Editing a minibinder against a bacterial OB-fold protein

The target was a bacterial OB-fold domain-containing protein.

Target sequence: MAQSVPAQPALYSASGKPPSLNGGRCRKCGYVFFPPQHYGCESCGAPGEELEAVVLPGRGKLHSFATVHLHQGKGIEAPFTVGVILLDDGPAIRSILTTRTGEGLRAGDRMSATMAAQGSDEQGREVMELRFEKSAR

Starting binder sequence: MRILRRLIVTLKDDDDDDDEDKFFGVIYEDEDGDYIIELESEKYKIKLVMPVEDLDNPEEDVSEAIDEVLDIIGDPDRDYNFEFQ

The structures and binding effects described here, however plausible, were computed and not measured.

The predicted effect of I46V/V49G was a large loss of binding relative to the starting design, which served as the baseline. In the binder's fourth strand, I46 had rested against target A66 and V68, while V49 had lain against target F65 and shared a backbone hydrogen bond with it. The variant could not be placed reliably on the target. Lost nonpolar surface and a strand loosened by glycine were both possible causes.

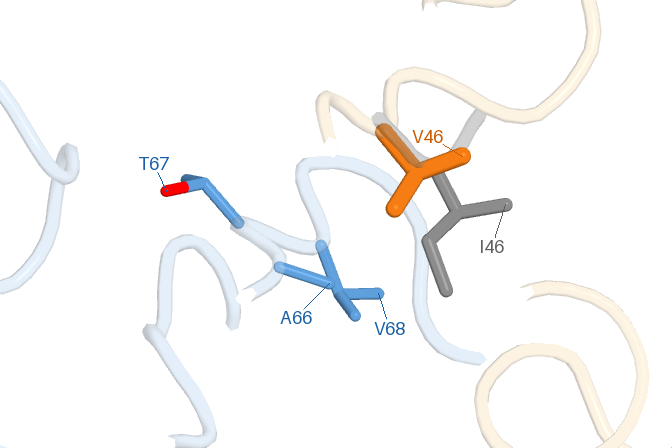
I46V beside target A66, T67 and V68, with the old side chain gray, the new one orange and target residues blue. Here and below, any dashes link polar atoms that lie close in one sampled model; only those that persist from model to model count as bonds in the text.

Incorporating D32N/E68D left predicted affinity about the same. Neutralizing binder loop residue 32 removed its salt bridge to target R106. In the binder's helix, the shorter D68 lost contact with target V84 but still paired with target R94, against which binder D71 now also packed. Neither lost contact appeared essential.

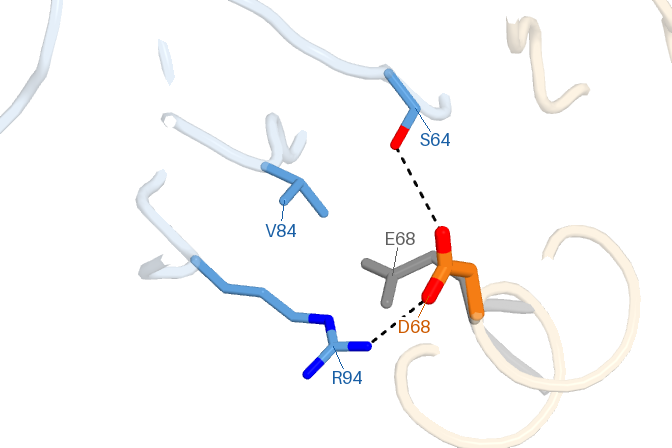
E68D with target S64, V84 and R94.

The Y44F/V49L variant was modelled as binding less tightly than the baseline. Binder loop residue 44 only grazed target L70, with or without its hydroxyl, and L49 kept both the backbone hydrogen bond and the packing with target F65. The contacts did not explain the loss or assign it to either edit.

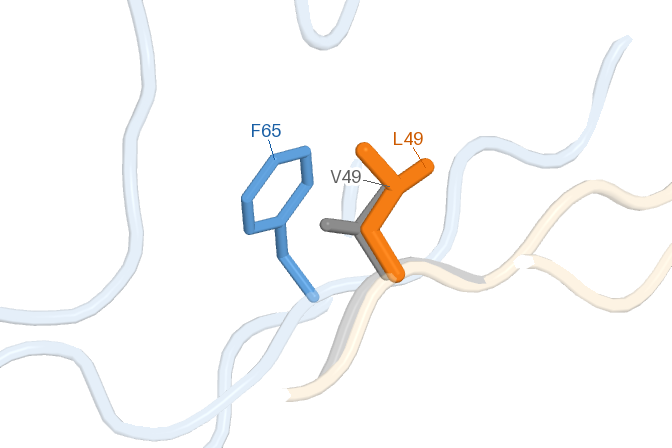
V49L next to target F65.

I46F amounted to a large loss for predicted binding. Where isoleucine had fitted against A66 and V68 of the target strand, phenylalanine merely brushed target T67 and V68. Both side chains are hydrophobic, so the result suggested a requirement for shape, which a compact, branched group met and a broad, rigid ring did not.

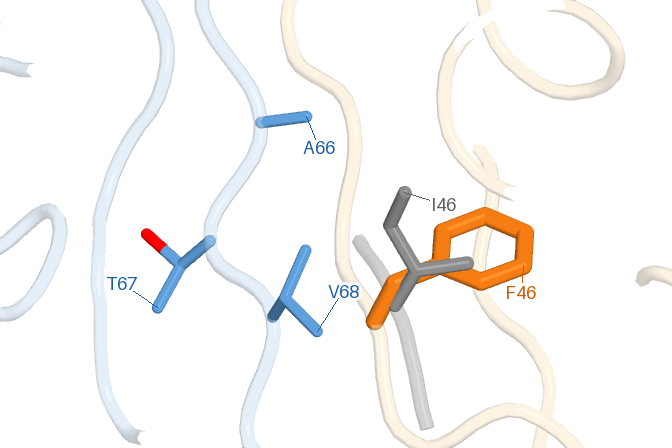
I46F opposite target A66, T67 and V68.

With M50N/E64K, the binder was expected to bind less tightly. M50, in the fourth strand, had packed against target S64, which the shorter, polar asparagine scarcely reached. Binder E64, in the helix, had hydrogen-bonded to target H63, whereas lysine found no lasting partner. Either loss, or both, could have weakened this end of the interface.

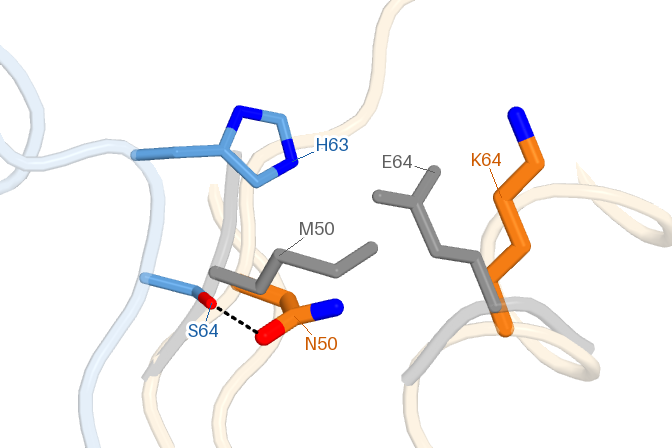
M50N/E64K with target H63 and S64.

Computed target engagement after V49H/I66A was comparable to the baseline. Histidine preserved the backbone hydrogen bond and lay against target F65 as valine had, suggesting that a polar ring could serve there. Binder position 66, in the helix, had no persistent target contact before or after. Binder D71 gained packing against target R94, without evident benefit.

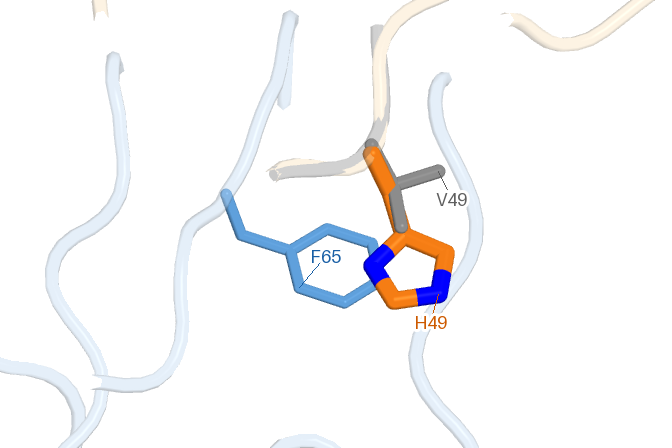
V49H beside target F65.

Introducing K45G raised predicted affinity, and this variant became the baseline. The lysine, in the fourth strand, had leaned on H69 and L70 in a target loop. Glycine gave up that packing but retained the backbone hydrogen bond to H69. The contacts alone did not explain the gain; perhaps a more flexible backbone met the loop with less strain.

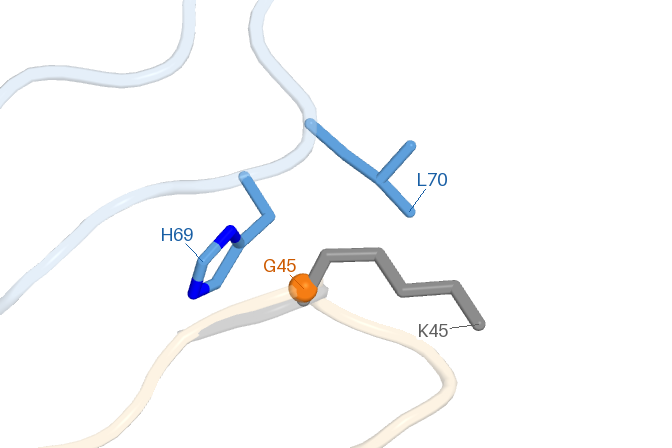
K45G with target H69 and L70.

The complex with the L48Y variant was predicted to be weaker than that of the new baseline. Leucine, in the fourth strand, had touched target A66; tyrosine spread over target S64, F65 and A66 and hydrogen-bonded to S64. The added contacts did not account for a loss, though the bulky ring may have crowded the paired strands.

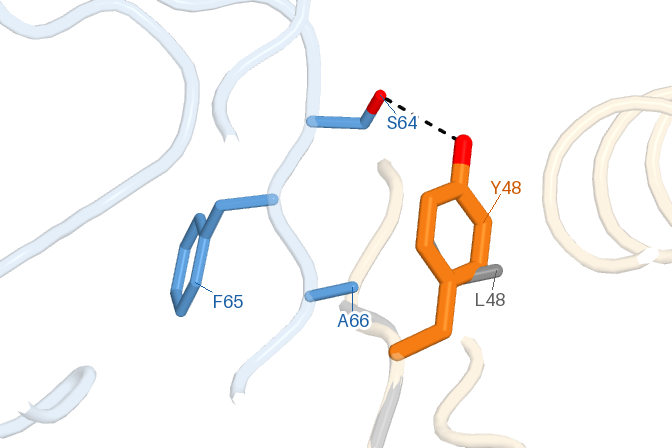
L48Y against target S64, F65 and A66.

K12L made little difference to predicted binding. Neither lysine nor leucine at this binder loop position held a steady contact with the target, so exchanging a charge for a hydrophobic group presumably left the interface undisturbed.

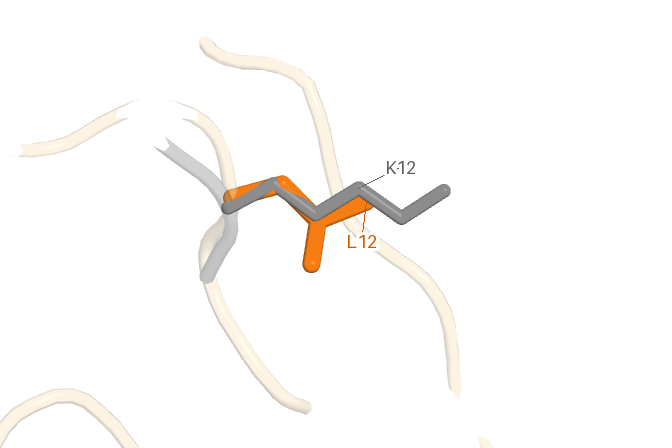
K12L, with no target residue near enough to be drawn.

With D32E/V49H, the binder was expected to hold about as tightly as the baseline. The longer E32 lay against target R106 without the former salt bridge, which binder D34, in the third strand, supplied instead. One acid apparently could stand in for another. H49 kept both interactions with target F65, and I72 in the binder's helix picked up contact with target V82.

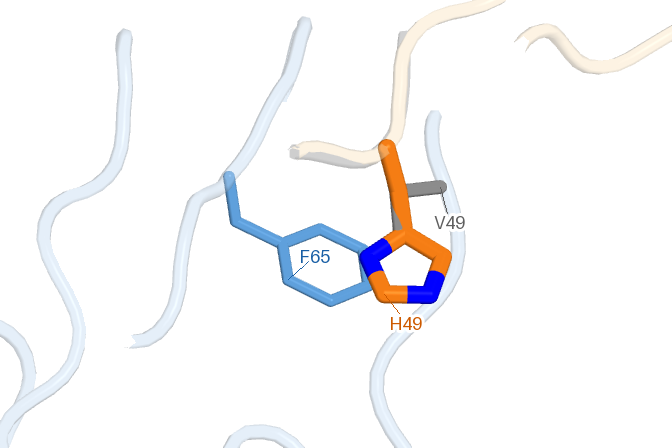
V49H and the neighboring target F65.

The modelled effect of K47R on target engagement was negligible. This fourth-strand residue bonded to target T67 through its backbone, which arginine did just as lysine had. The positive charge was conserved, and the larger end group found no additional partner.

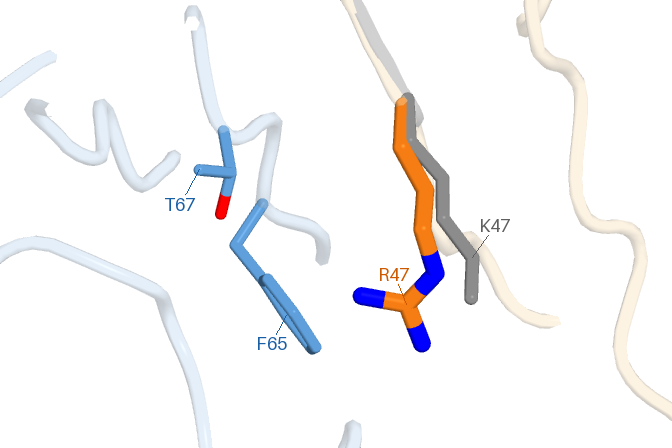
K47R near target F65 and T67.

Incorporating V49H/D75Q did not appreciably alter predicted affinity. Histidine again maintained the backbone bond and packing with target F65. Binder residue 75, in a loop, made no stable target contact as either acid or amide, so its charge probably mattered little.

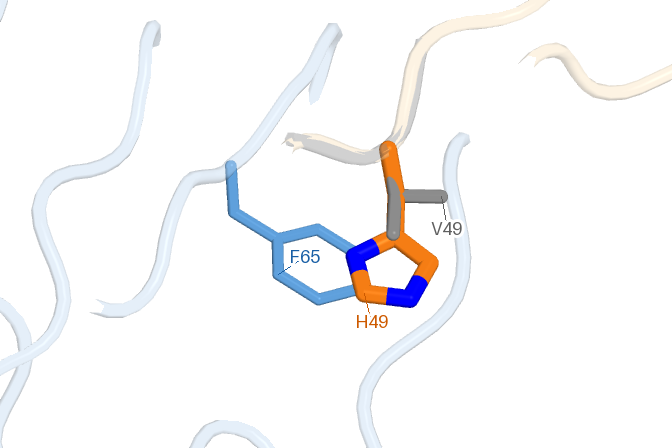
V49H alongside target F65.

The D32E/D71Y variant was computed to bind more tightly than the baseline, and both edits were carried forward with K45G. In the helix, D71's salt bridge to target R94 gave way to tyrosine packing, plausibly because an aromatic ring can lie along an arginine side chain. E32 again rested on target R106 while binder D34 formed the salt bridge. The neutral result for D32E/V49H hinted at a role for the tyrosine, but neither edit was tried alone.

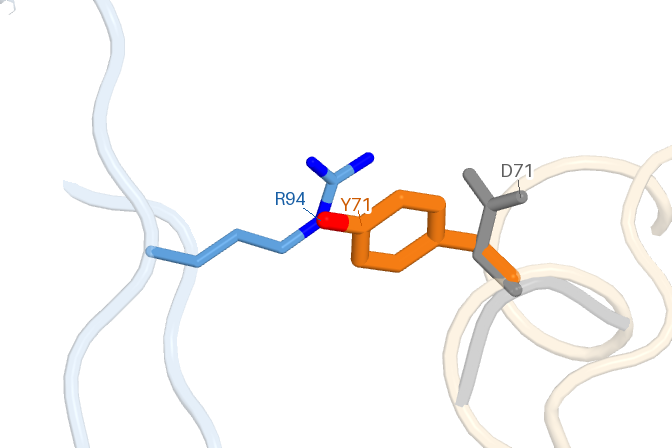
D71Y with target R94.

M50L/P51W came out as a loss for predicted binding. At the end of the fourth strand, proline had sat against target H63 and A107; tryptophan extended across target L62 to F65 and L105 to A107. L50 touched target H63 as well as S64, and binder E68 and I72 gained packing on target R94 and V82, respectively. Accommodating the indole or losing proline's rigidity might have been costly, but M50L could not be excluded.

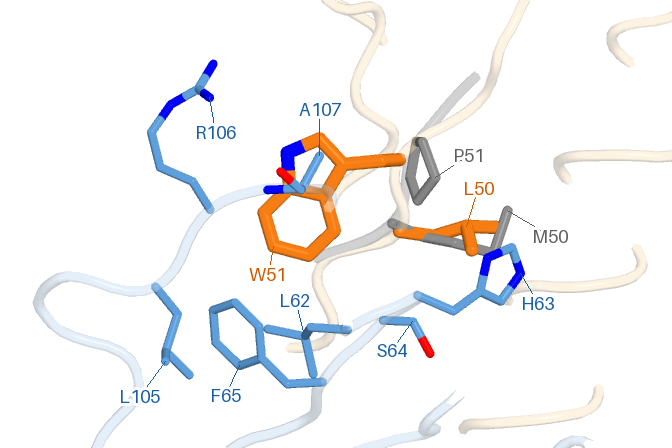
M50L/P51W among target L62 to F65 and L105 to A107.

With V49L/Y71W, binding was expected to stay near the baseline. L49 retained the interactions with target F65, and tryptophan packed against target R94 as tyrosine had, consistent with either aromatic ring suiting that arginine. Binder E68 and I72 again added packing against target R94 and V82, to no clear advantage.

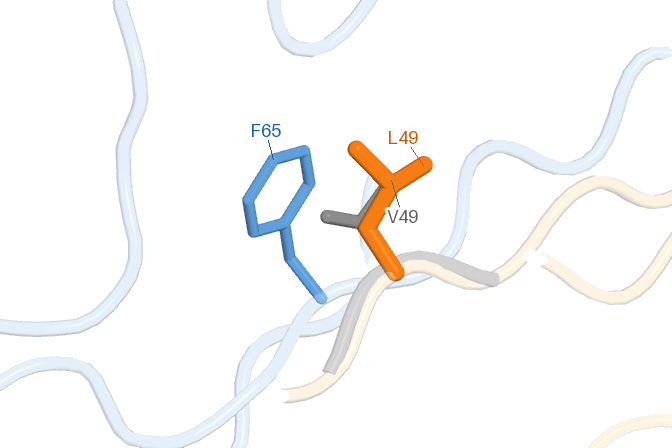
V49L beside target F65.

Predicted engagement after K47E/V49N was similar to the baseline. The backbone hydrogen bonds to target T67 and F65 survived, and asparagine still lay against F65. Tolerance of a charge reversal alongside a polar replacement suggested that these strand positions contributed mainly through their backbones.

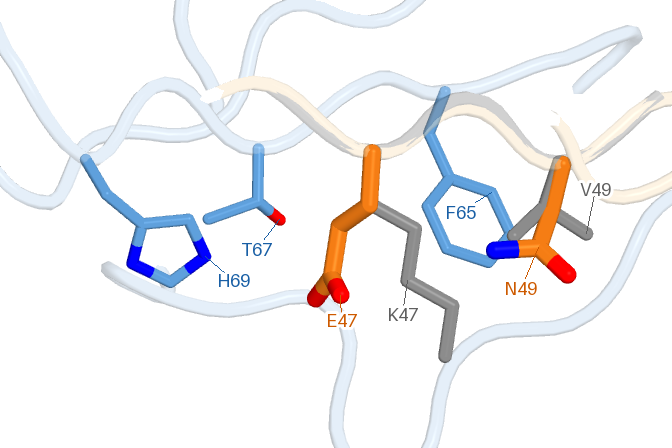
K47E/V49N with target F65, T67 and H69.

Introducing E42L/E64A left computed affinity essentially unchanged. Binder loop residue 42 only skimmed target L70 in either form, while alanine removed the helix's hydrogen bond to target H63. That bond thus seemed dispensable, and the earlier loss with M50N/E64K more likely reflected the asparagine or the introduced lysine.

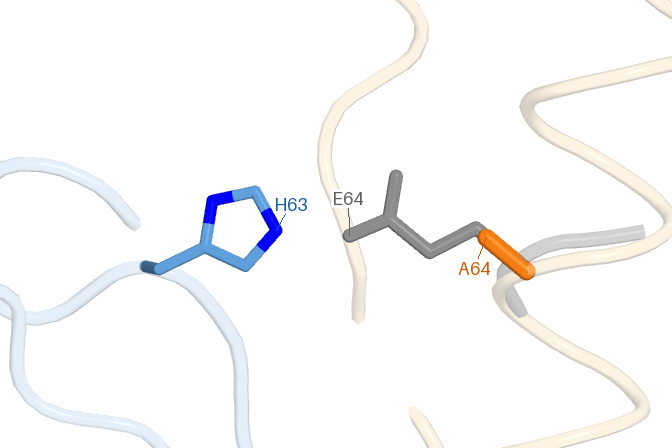
E64A near target H63.

The complex with the L48I/V49T variant was predicted to be about as tight as that of the baseline. Isoleucine kept leucine's contact with target A66, and threonine kept valine's packing and backbone bond with target F65. Both replacements are beta-branched, suit strands and roughly preserve size, which probably explained their acceptance.

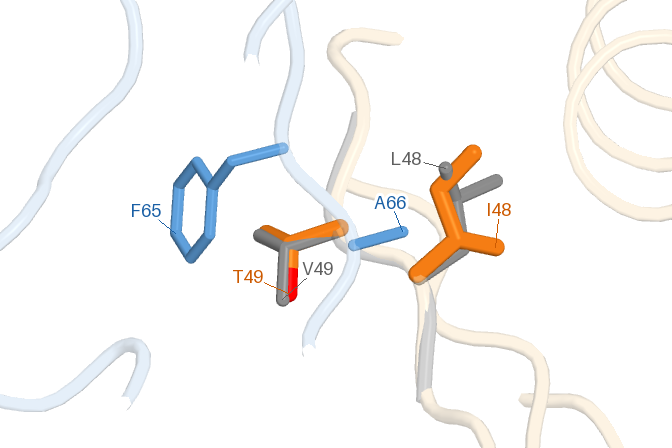
L48I/V49T with target F65 and A66.

The best design overall carried D32E/K45G/D71Y. It was predicted to bind better than the starting design, and its interface was modelled with confidence.

Final binder sequence: MRILRRLIVTLKDDDDDDDEDKFFGVIYEDEEGDYIIELESEKYGIKLVMPVEDLDNPEEDVSEAIDEVLYIIGDPDRDYNFEFQ

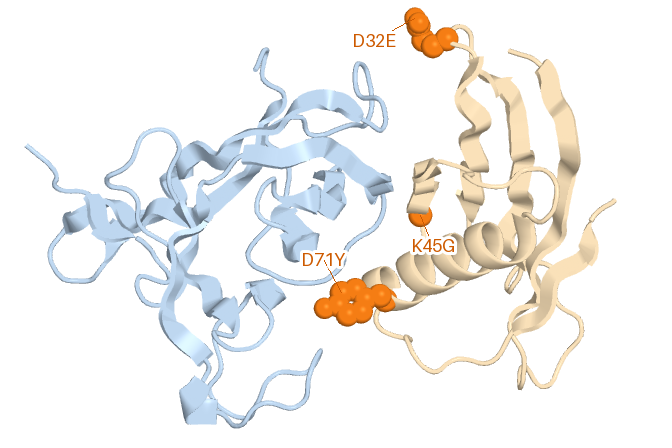
The whole final complex, with the target pale blue, the binder pale orange and side chains that differ from the start as orange spheres.

For this target, the predictions favored a binder strand whose backbone at positions 45, 47 and 49 paired with target H69, T67 and F65. Glycine was preferred to lysine at 45. Position 47 accepted either charge, and 49 accepted valine, histidine, asparagine or threonine, with mixed evidence for leucine. The intervening positions appeared more selective, calling for isoleucine at 46 against target A66 and V68, and leucine or isoleucine at 48. Binder M50 and P51 were best retained. Around the strand, the favored arrangement placed acidic binder residues 30, 32 and 34 near target R106, and an acid at 68 with an aromatic ring at 71 against target R94.

The predictions argued against aromatic bulk at binder positions 46 and 48, and against the pairs I46V/V49G, Y44F/V49L, M50N/E64K and M50L/P51W. Along the strand, they favored side chains of fitting size over larger ones, even those that touched more of the target.